User: The target is a bacterial DUF433 domain-containing protein.

Target sequence: MTDREGKRRIVSDPEIRFGKPSVRGTRIAVEDILRMASQGQSIADVLAQYPNLSKEDVLAAHEFAADHIRDAFSSRPEAAE

Starting antibody Fv, with heavy (HC) and light (LC) chains each numbered sequentially: VH: QVQLQESGPGLVKPSETLSLTCTVSGFSVSASMLHWVRQAPGKGLEWLGVIADPDDARYNTPFTSRLTISVDTSKNQFSLKLSSVTAADTAVYYCARLNDKNDMHWGQGTLVTVSS VL: EIVLTQSPDFQSVTPKEKVTITCRASQSVSKKLHWYQQKPDQSPKLLIKHASTLLSGIPSRFSGSGSGTDFTLTINSLEAEDAATYYCQQRKSSLSTFGQGTKLEIK

All structures and binding effects discussed here are computed, not measured. What does HC N102->D do in the first round?

Model: Predicted binding is reduced, so the starting design remains the reference. HC N102, in CDR-H3, rests against target E15, and the aspartate variant cannot be placed reliably. Repulsion between two neighboring acids is a plausible cause.

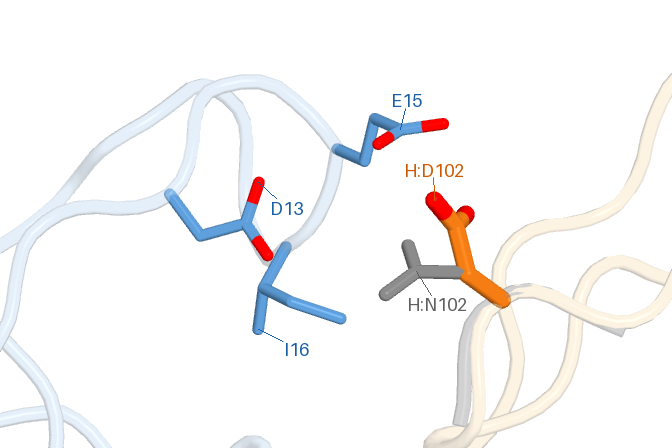
HC N102->D laid onto the reference pose, with the old side chain gray, the new one orange and target D13, E15 and I16 blue. Dashes in these pictures mark polar contacts in a single prediction; the text goes by what most predictions agree on, which may be fewer bonds.

User: How about HC S32->D?

Model: Predicted binding is essentially unchanged, and the mutation is not kept. Serine and aspartate at this CDR-H1 position both just graze target R27, so the added charge finds no salt bridge.

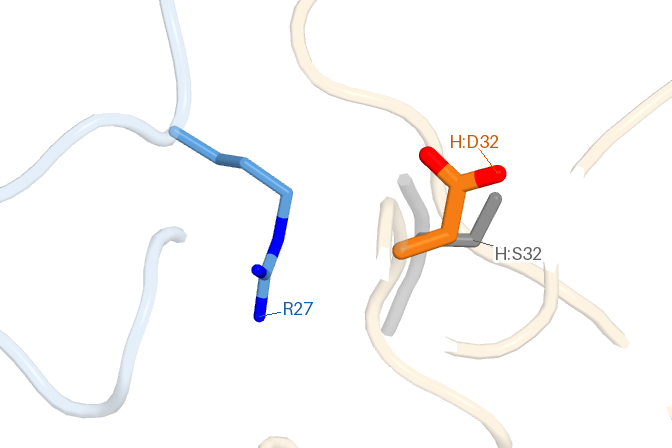
HC S32->D with target R27.

User: What happens with HC R58->I?

Model: The variant is inferior by the score. HC R58, in CDR-H2, lies against target F18, while isoleucine leaves the binding pose uncertain. Arginine's long, flat-tipped, positive side chain may suit an aromatic ring better than a short, branched hydrocarbon does.

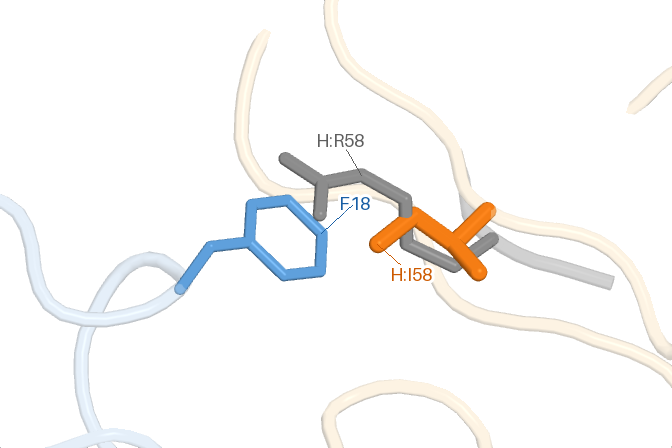
HC R58->I with target F18.

User: And HC D100->N?

Model: This leaves predicted binding about the same, and the reference stands. HC D100, in CDR-H3, only skims target I16, G25, T26 and R27. Asparagine removes the charge and settles against target T26, apparently too small a gain to matter.

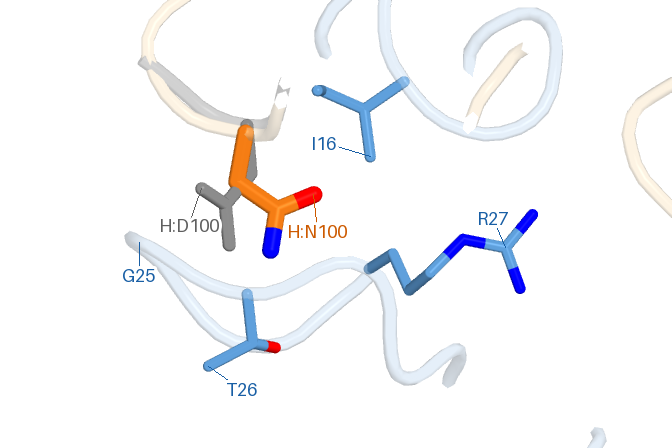
HC D100->N with target I16, G25, T26 and R27.

User: What does HC D56->T do?

Model: It reduces predicted binding. HC D56, in CDR-H2, touches target F18 and forms a salt bridge with target K20. Threonine cannot supply that charge pairing, which may explain the loss, though its own pose is too uncertain to read.

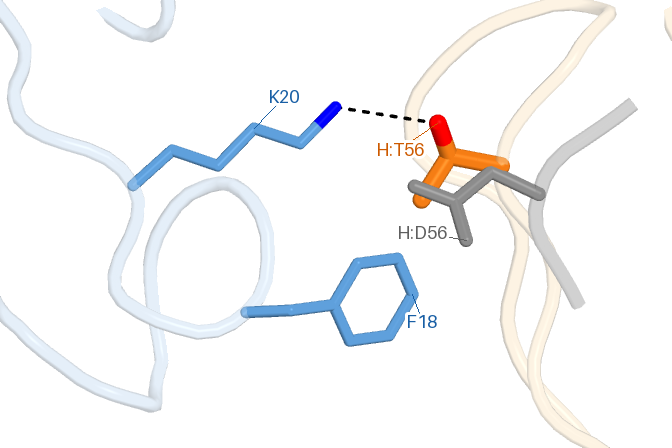
HC D56->T with target F18 and K20.

User: How does LC R91->K compare?

Model: By the score, it is inferior to the reference. LC R91, in CDR-L3, presses against target E15 and forms a salt bridge with it. No dependable pose emerges with lysine. Since the charge is preserved, arginine's reach or its broader hydrogen-bonding group probably matters.

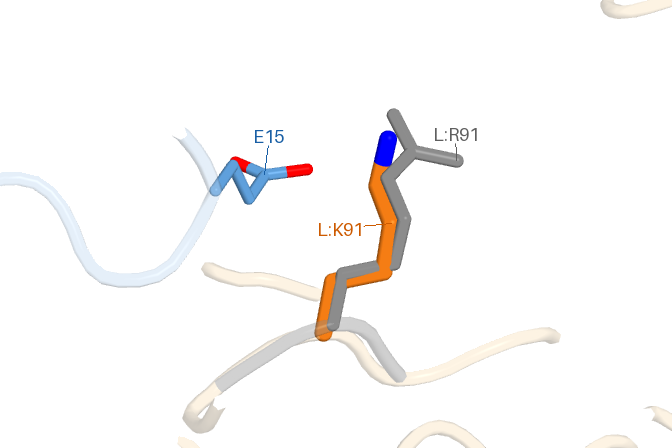
LC R91->K laid onto the reference pose, with target E15.

User: What about HC D100->L?

Model: Predicted binding is improved, and this variant becomes the reference. Where aspartate makes only glancing contact, leucine nestles against target I16, T26 and R27. Neutral asparagine makes little difference here, so the benefit likely comes from nonpolar packing more than from removing the charge.

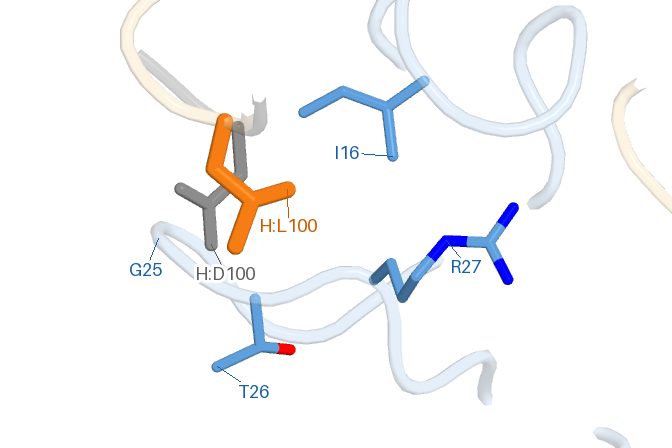
HC D100->L with target I16, G25, T26 and R27.

User: With HC L100 in place, what does HC A31->W do?

Model: It is inferior by the score. HC A31, in CDR-H1, lightly brushes target R27, and the tryptophan variant has no trustworthy placement. There may be too little room for so large a ring.

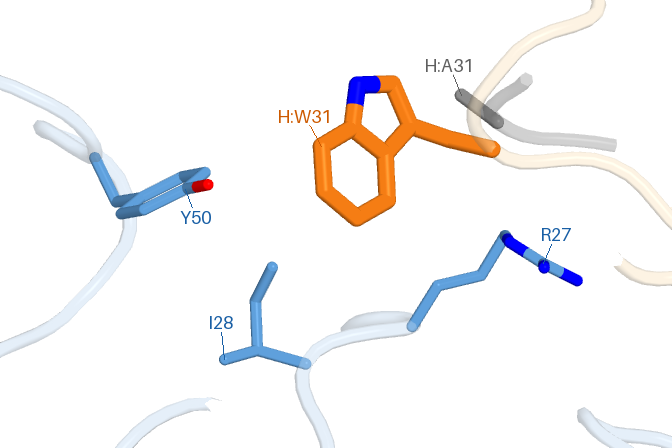
HC A31->W with target R27, I28 and Y50.

User: How does HC R58->T fare?

Model: Predicted binding is greatly reduced. Threonine is probably too short to replace arginine against target F18, although the modelled complex is too uncertain to confirm that.

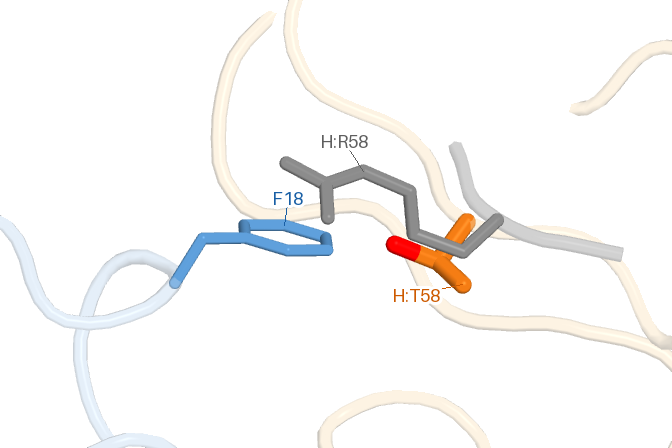
HC R58->T with target F18.

User: What follows from HC D53->G?

Model: Predicted binding is reduced. In the current reference, HC D53 in CDR-H2 forms salt bridges with target R17, K20 and R27, whereas glycine holds no consistent contact. HC D56 picks up a salt bridge to target R17 and HC L100 reaches target G25, but these gains do not seem to replace an acid within that basic cluster.

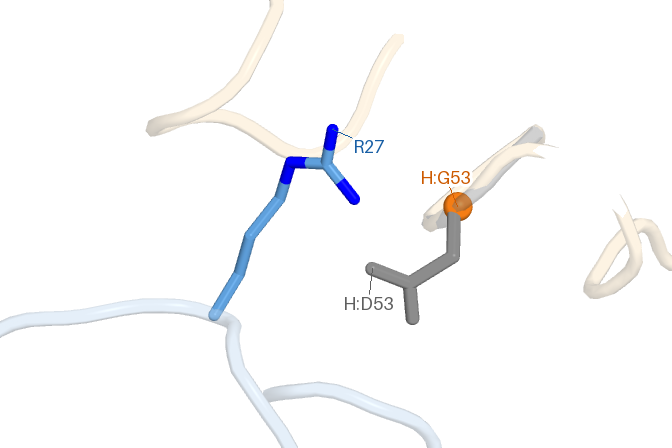
HC D53->G with target R27, the earlier binder laid onto the new pose.

User: And HC R58->W?

Model: That variant is far inferior by the score. Tryptophan could in principle stack on target F18, where arginine sits, yet no reliable pose results. Its rigid bulk may fit poorly, and it lacks the positive charge.

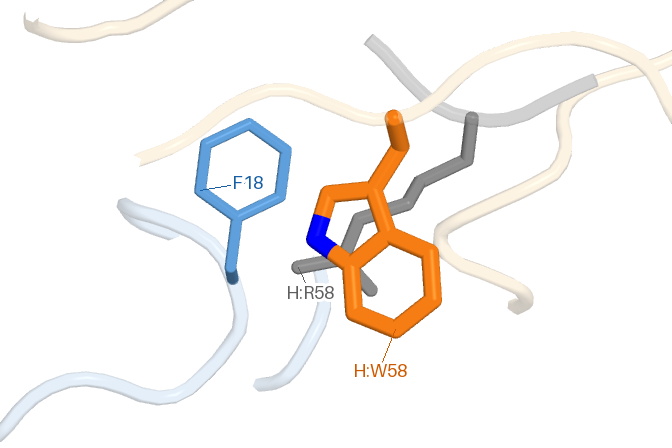
HC R58->W with target F18.

User: What does HC R58->Y give?

Model: Predicted binding is sharply reduced, and the arginine contact with target F18 gives way to an unresolved pose. With isoleucine, threonine, tryptophan and tyrosine all inferior, the position seems to favor arginine's combination of length, flexibility and charge, perhaps for a cation-pi interaction.

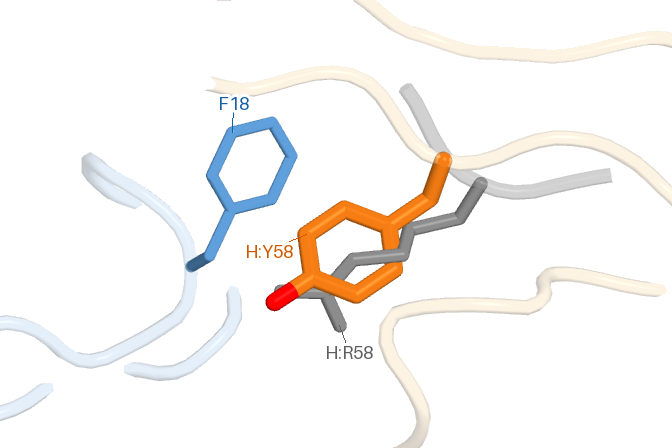
HC R58->Y with target F18.

User: What happens with LC K32->Y?

Model: Predicted binding is greatly improved, and the mutation joins HC D100->L in the reference. LC K32, in CDR-L1, forms salt bridges with target D13 and E15 while lying against target P14 and E15. Tyrosine gives up the salt bridges and keeps the packing. Aromatic rings often sit well against proline, so a better surface fit may outweigh the lost charge pairing.

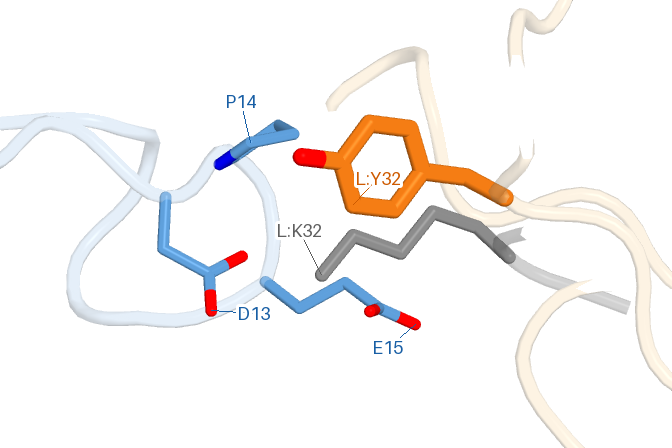
LC K32->Y with target D13, P14 and E15.

User: How about HC S30->D on that reference?

Model: Predicted binding is effectively unchanged, so serine stays. This CDR-H1 residue hydrogen bonds to target R27 through the backbone, and aspartate does the same, which likely explains why the swap matters little.

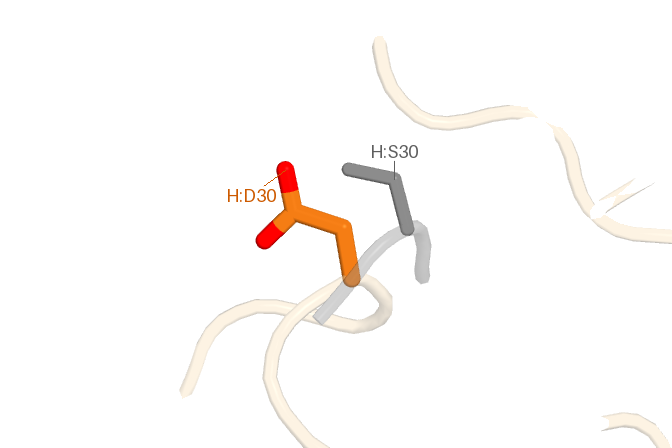
HC S30->D, with no target residue close enough to be drawn.

User: What is the effect of HC A52->V?

Model: By the score, it is far inferior. HC A52, in CDR-H2, fits against target R17 and F18 and makes a backbone hydrogen bond to target R27. Valine keeps the latter two contacts, but target R17 loses its packing with this position and HC M33, along with its salt bridge to HC D53. New contacts appear, from HC D56 to target R17 and from LC K92 to target P14. The larger side chain seems to push target R17 out of a snug site.

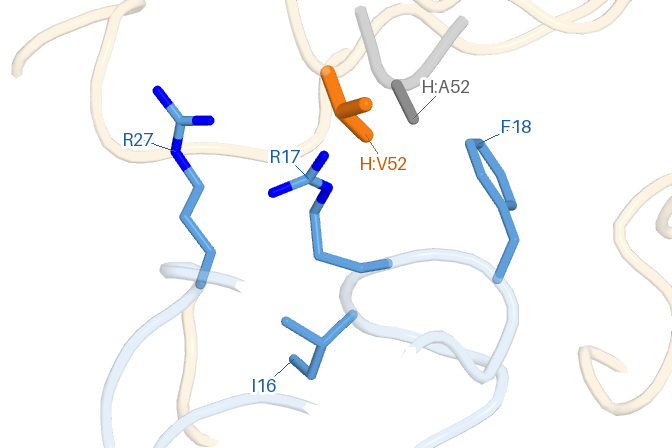
HC A52->V with target I16, R17, F18 and R27.

User: And a round with HC N102->G?

Model: This variant is superior by the score and becomes the reference. Asparagine hydrogen bonds to target E15 in the preceding reference, while glycine hardly reaches it, so the contacts do not explain the gain. Glycine might ease the loop's shape or leave more room for target E15, without the charge that aspartate brings.

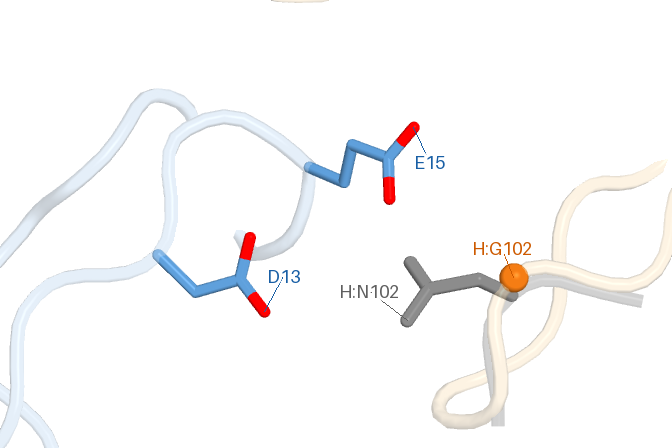
HC N102->G with target D13 and E15.

User: What does LC Y32->N do?

Model: It strongly reduces predicted binding, so tyrosine stays. The ring covers target P14 and E15, whereas asparagine has no lasting contact. The hydrogen bond from LC H34 to target E15 also disappears, as does the packing of HC M33 against target R17. This suggests the ring helps seat the wider interface.

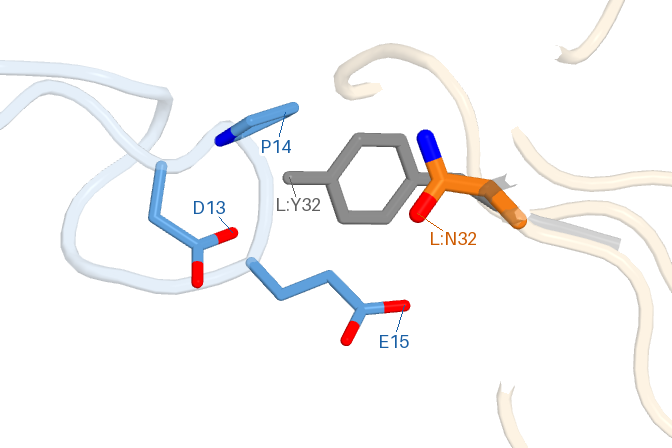
LC Y32->N with target D13, P14 and E15.

User: Which design ranks highest overall?

Model: The variant carrying HC D100->L / HC N102->G / LC K32->Y. Its predicted binding is greatly improved over the start, and its interface is modelled with confidence.

Its sequence: VH: QVQLQESGPGLVKPSETLSLTCTVSGFSVSASMLHWVRQAPGKGLEWLGVIADPDDARYNTPFTSRLTISVDTSKNQFSLKLSSVTAADTAVYYCARLNLKGDMHWGQGTLVTVSS VL: EIVLTQSPDFQSVTPKEKVTITCRASQSVSKYLHWYQQKPDQSPKLLIKHASTLLSGIPSRFSGSGSGTDFTLTINSLEAEDAATYYCQQRKSSLSTFGQGTKLEIK

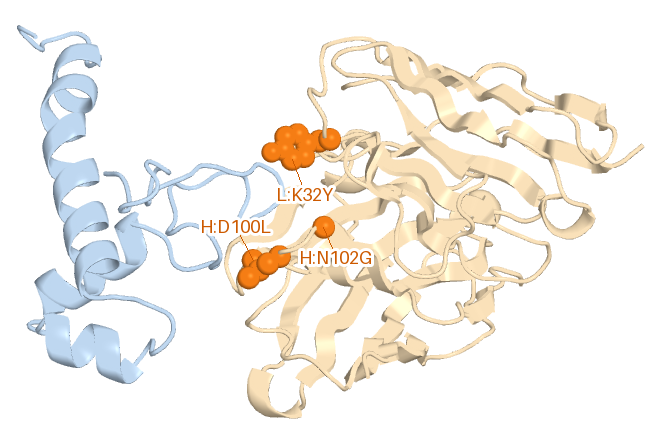
The whole final complex, with the target pale blue, the binder pale orange and the side chains that differ from the start as orange spheres.

User: What does this target want from a binder?

Model: The predictions favor a close fit to the target's loop residues from D13 to K20 and from G25 to R27. That means an aromatic ring at LC 32 against target P14 and E15, and a nonpolar side chain such as leucine at HC 100 against target I16, T26 and R27. Target E15 is best served by arginine at LC 91 and hydrogen bonds from LC H34 and LC H50, with glycine nearby at HC 102.

Target F18 is surrounded by HC M33, V50, A52, D56 and R58, plus LC S94. Here the predictions prefer arginine at HC 58 and a small residue at HC 52, along with aspartates at HC 53 and HC 56 near the target's basic residues. Backbone hydrogen bonds link HC S30 and HC A52 to target R27.

They disfavor added bulk at HC 31 or HC 52, an acid at HC 102, lysine at LC 91 and a short polar residue at LC 32. Extra acids at HC 30 or HC 32 bring no predicted benefit, even with target R27 nearby.